An arginine on a surface loop is the most distinctive residue of this site on a Knr4/Smi1-like domain-containing protein from Cyanobacteriota. It offers a binder both a positive charge and a long side chain to lie against, while helices and strands supply much of the remaining surface. The binder is a helical miniprotein of 74 residues.

The target sequence is MSICNLPEQFKLIFNENHPLSCSDLEIIQLERQQGINLPSTYKDFLKIMGHGAGKFLRGSDCFYQHLSQIQEWAKQLLVENDFPQTLPEDAFVFFMHQGYQFSFFRLSEGDNPPTYSYCEGQEEAYFIKSHDQFSDFLSVEINLYLKSLMLLAS

The starting binder sequence is MRNFSEKYMEIVHALNQKLEDLVEEGILISLEELERMVESFVEKYGLNEEEREWLAFVARKKHEKDMKKALEKQ

The two are predicted to dock like this:
Amino acid sequence: MSICNLPEQFKLIFNENHPLSCSDLEIIQLERQQGINLPSTYKDFLKIMGHGAGKFLRGSDCFYQHLSQIQEWAKQLLVENDFPQTLPEDAFVFFMHQGYQFSFFRLSEGDNPPTYSYCEGQEEAYFIKSHDQFSDFLSVEINLYLKSLMLLAS
Amino acid sequence: MRNFSEKYMEIVHALNQKLEDLVEEGILISLEELERMVESFVEKYGLNEEEREWLAFVARKKHEKDMKKALEKQ
């Protein structure tokens, strides 16, 4: 069993944002539909909040019902912007924000893989390594969510 | 976006939450209202010109997506 490496702040978001998990069957069906084996850390994310978690990550396409569609949207975004690279063959897009930014990991890079990103308008002609591990992506997003609430309250 | 400070990213997330609250309430604001909201964030948080330009960009992309979703419901 993989252990999710989430920070203490996760307790705070789940009290205010009830997580809605994917079932084991849903995860198996996703892997079958995509012809892939997902990293264990990412499957833990799906088991915890794969159908949402209130306002956390709201407005991003990163939950179960979006996952098939954002694979194609990411490819389309690269073509629309004449980006000089295509997605790696083993890329899995796990996050897209408002159609202008997406993140992916490579299925060959382990159970808690590094993440990469593309943002419309970036100067770089290559995908940027955004986090050393998928769990780091989650930790950073949780921190940004909590701090954004503090900004709005002030 | 990758080169911006953590503080700037907190502000982007705050704007997104505010806009998502409006969407949840069924309120579709005009482009002029969006621009005023962006400028109020710039003034409140002291954003520099580069940060202002990027905040305006991300706000406009969200507005375009929200408008597209509204048209698809017709």

All structures and effects on binding described here are computed, not measured. Each candidate carries one mutation and is compared with the baseline, the best design up to that point, which changes only when a candidate is predicted to outperform it.

The first candidate carries S30T, in a binder loop where the serine makes no lasting contact with the target. The mutation has no appreciable effect on predicted binding. Threonine also stays clear of the target, so its extra methyl group presumably has nothing to act on.

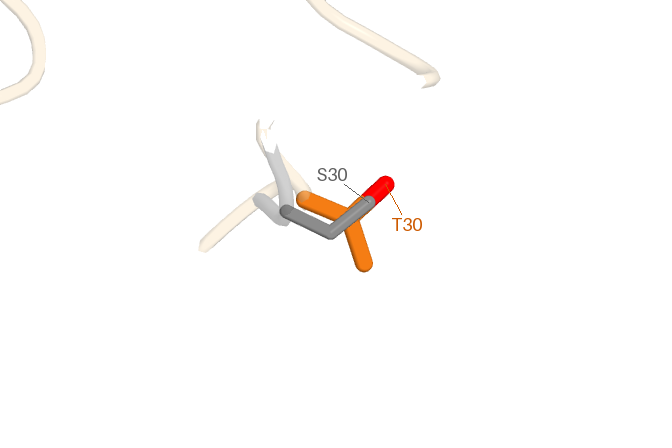
S30T is shown with the old side chain in gray and the new one in orange; target residues, blue in the close-ups, are too distant to be drawn here. Only one of the repeated predictions is pictured each time, with dashes for its possible hydrogen bonds; the description keeps to bonds found in a majority of the models.

H13N replaces a histidine in the binder's first helix that hydrogen-bonds to target E141 and rests against L144. Predicted affinity falls sharply. The asparagine gives up both partners and instead touches and hydrogen-bonds to target S148. The shorter amide probably cannot do what the ring does, reaching the carboxylate while also covering the leucine.

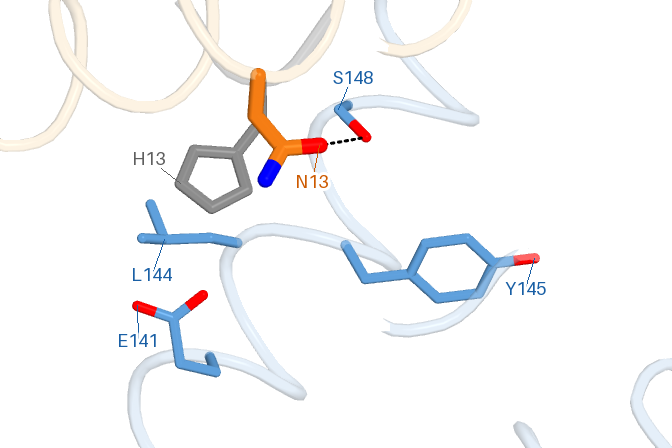
H13N is shown with target E141, L144, Y145 and S148.

Farther along that helix, E24W exchanges a glutamate that forms a salt bridge with the loop arginine, target R58. Modeling suggests that the binder loses affinity. Tryptophan lies against R58 but cannot complement its charge. Nearby, binder E20 gains a salt bridge to R58, while N16 and Q17 lose hydrogen bonds to the backbone of that loop, and the exchange appears to be a poor one.

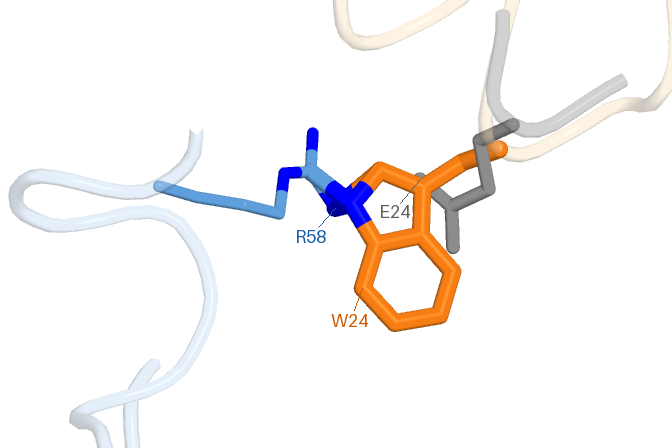
E24W is shown beside target R58.

E10A shortens a first-helix glutamate that lies against target K147 and forms a salt bridge with it. According to the structural model, binding increases, and this candidate becomes the baseline. Alanine still touches K147, and new contacts appear from binder E6 to K147, I11 to L151 and M1 to C119, although Q17 leaves target Y145. A small side chain may let the helices settle together more favorably, outweighing an ion pair that has to compete with water.

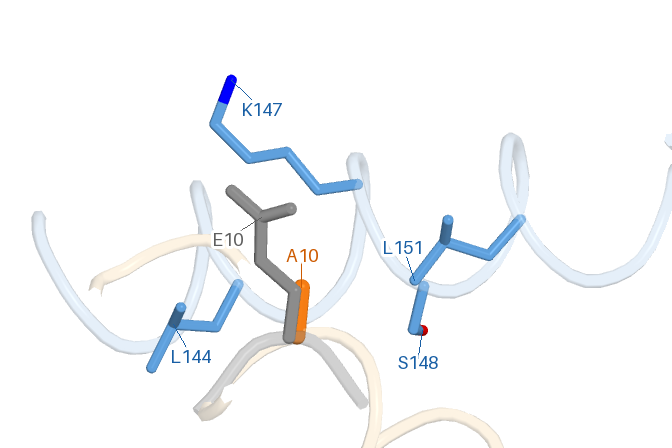
E10A is shown with target L144, K147, S148 and L151.

One turn earlier, E6Y replaces a glutamate that hydrogen-bonds to target N143 and touches K147. Predicted binding holds steady against the baseline. Tyrosine spreads across N143, L144 and K147 and hydrogen-bonds to the backbone of the first two. These contacts may simply substitute for those of the glutamate, which is retained.

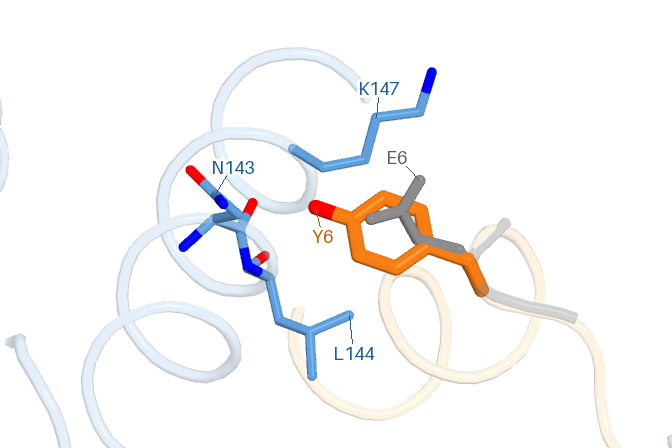
E6Y is shown with target N143, L144 and K147.

N16R lengthens a first-helix residue that hydrogen-bonds to the backbone of target R58. The mutation makes no real difference to modeled binding. The arginine reaches the target's strands, hydrogen-bonding to H97 and Y100 and leaning on the histidine. The original bond is lost, as is the one from binder Y45 to the backbone of target L151, so gains and losses plausibly cancel.

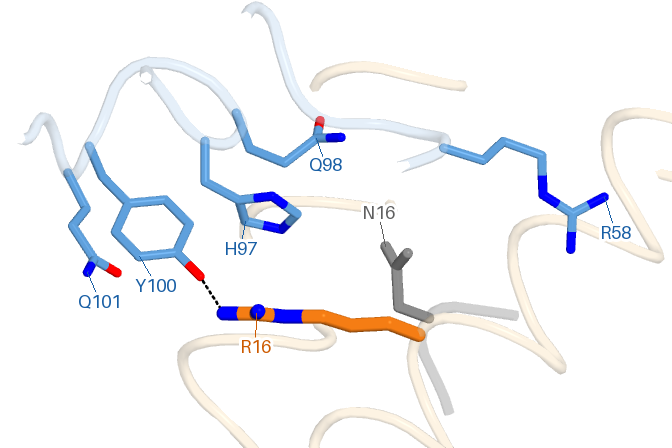
N16R is shown with target R58, H97, Q98, Y100 and Q101.

In the binder's second helix, K44R changes a lysine that hydrogen-bonds to the backbone of S154, the target's last residue. Predicted affinity stays about the same. Arginine makes the same bond, which suggests that either long, basic donor can serve here.

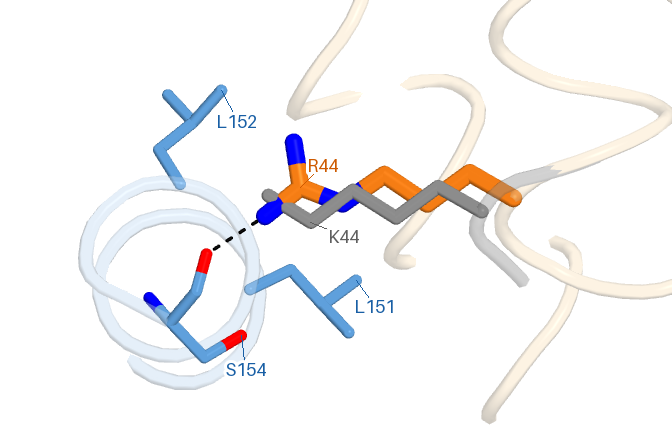
K44R is shown with target L151, L152 and S154.

E20I substitutes a first-helix glutamate that lies along target R58 and G59. In the model, the binder loses much of its affinity. Isoleucine still touches R58, but binder N16 loses its hydrogen bond to the R58 backbone, and Q17 loses those involving its own backbone and that of target K55. A branched, nonpolar side chain seems to unsettle the polar network around this positively charged loop.

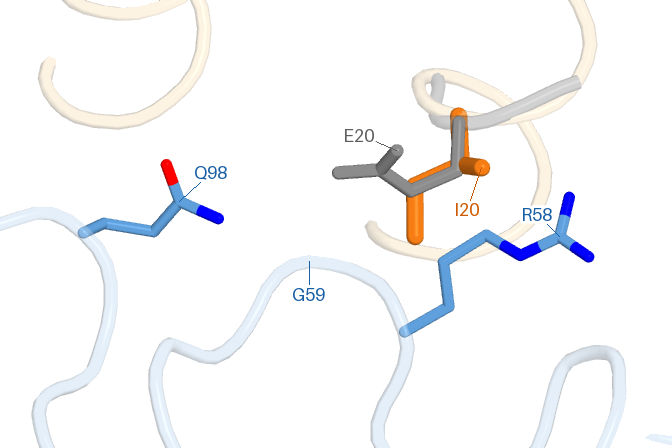
E20I is shown with target R58, G59 and Q98.

In the binder's third helix, K61T removes a lysine that rests on target Y100 and pairs with E120. The structural model leaves binding essentially unaffected. Threonine keeps contact with Y100 and adds target Q98. Either the salt bridge contributes little or the new contact makes up for it.

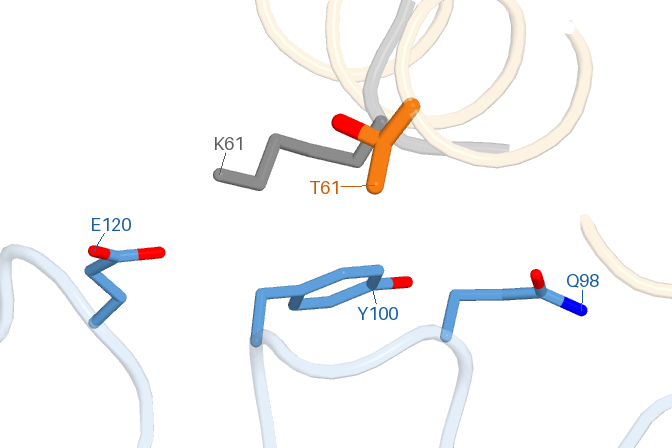
K61T is shown with target Q98, Y100 and E120.

E24L returns to the binder glutamate that pairs with target R58. Predicted binding deteriorates relative to the baseline. Leucine touches the arginine without forming a salt bridge, and no other contacts change. Since nonpolar side chains as different as leucine and tryptophan both fall short, the missing negative charge is the likeliest cause.

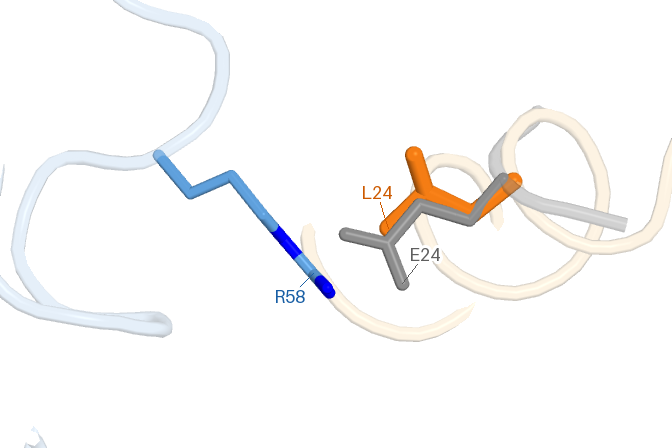
E24L is shown beside target R58.

Y45M replaces a second-helix tyrosine that lies against target L151 and hydrogen-bonds to its backbone. The mutation is predicted to weaken binding. Methionine preserves the nonpolar contact but has no hydroxyl to make the bond. That loss, perhaps together with the loss of a rigid ring, probably accounts for the decline.

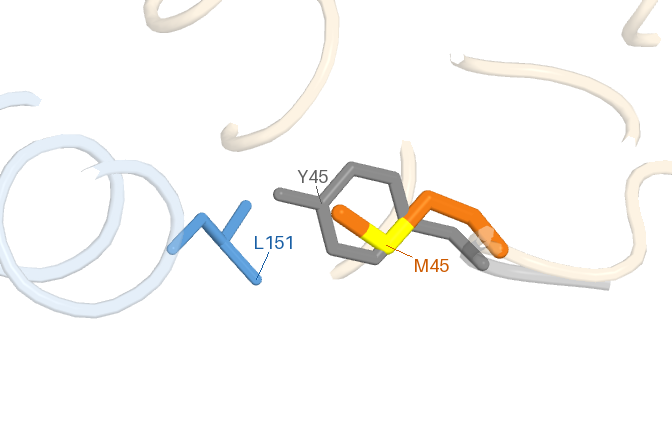
Y45M is shown beside target L151.

At the binder's amino terminus, M1V changes a methionine that touches target C119. Predicted affinity is about level. Valine sits against target I128 instead, with its backbone hydrogen-bonded to E124. The chain end is probably mobile enough to trade one minor resting place for another.

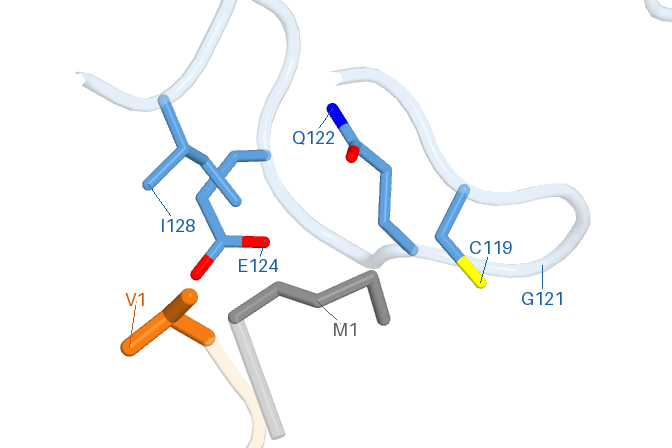
M1V is shown with target C119, G121, Q122, E124 and I128.

E20D shortens the binder glutamate that lies along target R58 and G59. Modeling suggests that the binder retains its affinity. Aspartate touches R58 and forms a salt bridge with it, and binder Q17 keeps its hydrogen bonds. N16 loses its bond to the R58 backbone here too, so that loss alone is unlikely to explain the isoleucine result. An acidic group appears to matter more than side-chain length.

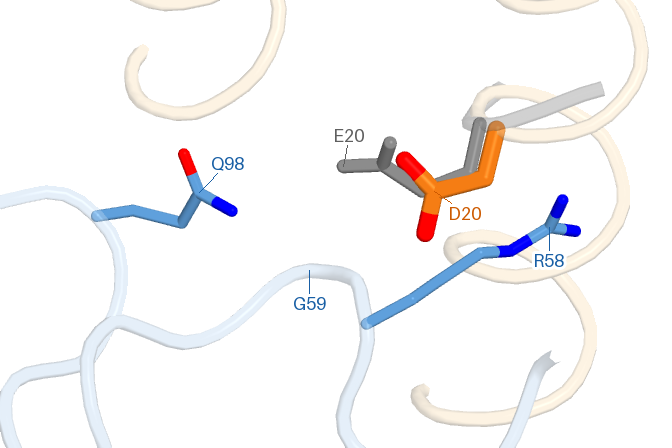
E20D is shown with target R58, G59 and Q98.

A10S adds a hydroxyl to the binder alanine that touches target K147. According to the model, binding is largely unchanged, and alanine stays in the baseline. Serine makes the same contact, which supports the inference that this position favors small size rather than a strictly nonpolar group.

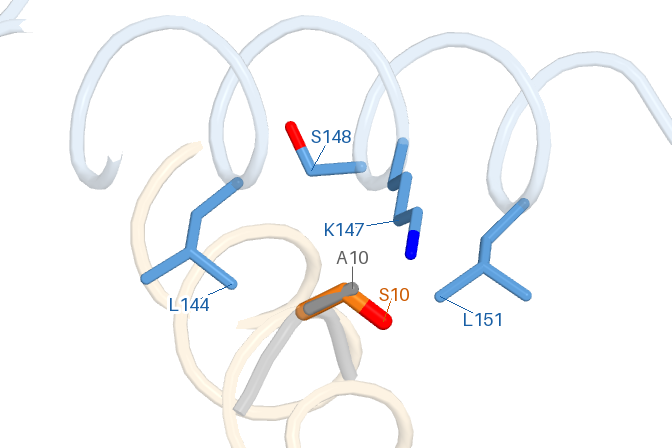
A10S is shown with target L144, K147, S148 and L151.

K65Y replaces a third-helix lysine that forms a salt bridge with target D61 and touches Q98. Predicted binding improves over the baseline, and the mutation is carried forward alongside E10A. Tyrosine hydrogen-bonds to D61 and lies against D61, Q98 and a new partner, target W73. Binder N16 also gains a hydrogen bond to Q98, and Q17 regains Y145. The ring probably helps by covering more surface while its hydroxyl keeps the aspartate engaged.

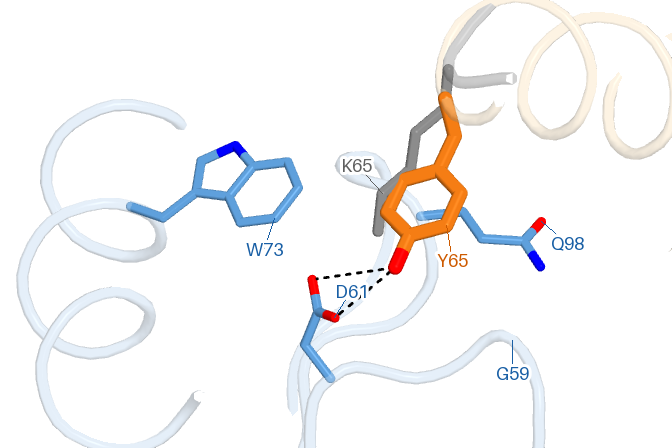
K65Y is shown with target G59, D61, W73 and Q98.

Earlier in the third helix, W54Y reduces the size of an aromatic residue that rests on target Y100 and C119. The mutation has no clear effect on predicted binding. Tyrosine only grazes those residues, which suggests that the tryptophan's closer contact contributes little.

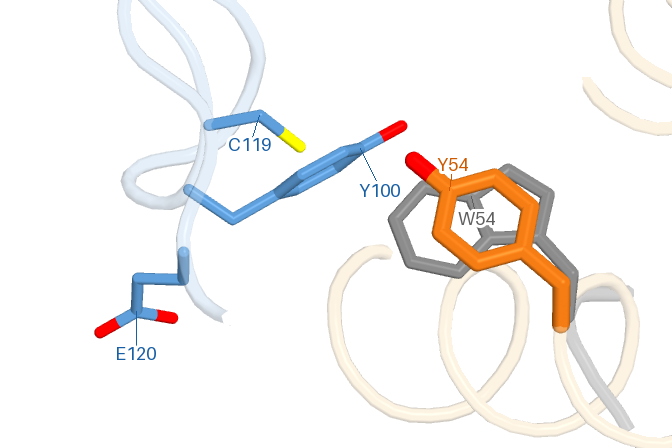
W54Y is shown with target Y100, C119 and E120.

K18A truncates a first-helix lysine that only brushes target L152. Predicted affinity remains much as it was. Alanine makes equally faint contact, consistent with a position at the margin of the interface.

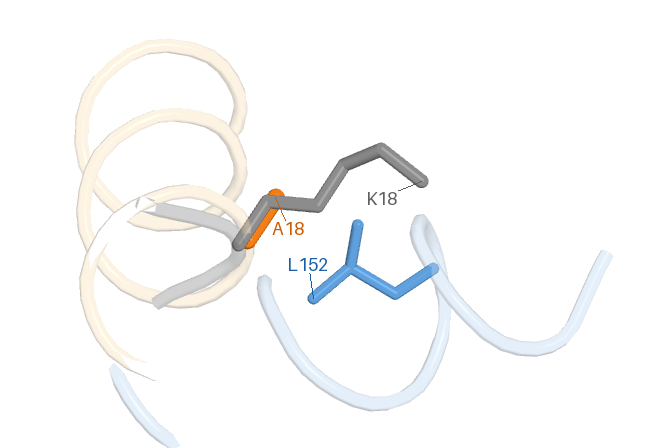
K18A is shown beside target L152.

The best design overall combines E10A and K65Y. Its predicted binding is far better than that of the starting design, and its interface is modeled with confidence.

The final binder sequence is MRNFSEKYMAIVHALNQKLEDLVEEGILISLEELERMVESFVEKYGLNEEEREWLAFVARKKHEYDMKKALEKQ

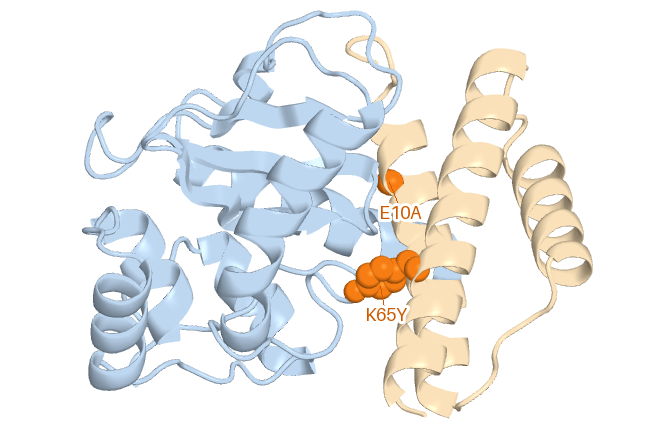
The whole final complex is shown with the target in pale blue, the binder in pale orange and the side chains that differ from the start as orange spheres.

The predictions favor a binder that meets the target's K55 and R58 loop with acidic and polar side chains. Binder position 20 accepts glutamate or aspartate, and position 24 favors glutamate over the nonpolar alternatives tried. D21 and Q17 complete this network in the model, although neither is mutated. Against the target's helical surface, the predictions favor histidine at binder position 13 to span E141 and L144, a small residue at 10 beside K147, and tyrosine at 45 to engage both the side chain and backbone of L151. On the third helix, tyrosine at 65 is preferred to lysine beside target D61, W73 and Q98. Binder positions 1, 6, 16, 18, 30, 44, 54 and 61 tolerate the substitutions tried, with no predicted gain.

The changes to avoid, on this computed evidence, are nonpolar residues at binder positions 20 and 24, asparagine at 13 and methionine at 45. Salt bridges need to be judged individually: the one from binder E24 to target R58 appears worth keeping, whereas those at binder positions 10 and 65 can give way, with a predicted benefit, to side chains whose shape seems to suit the surface better.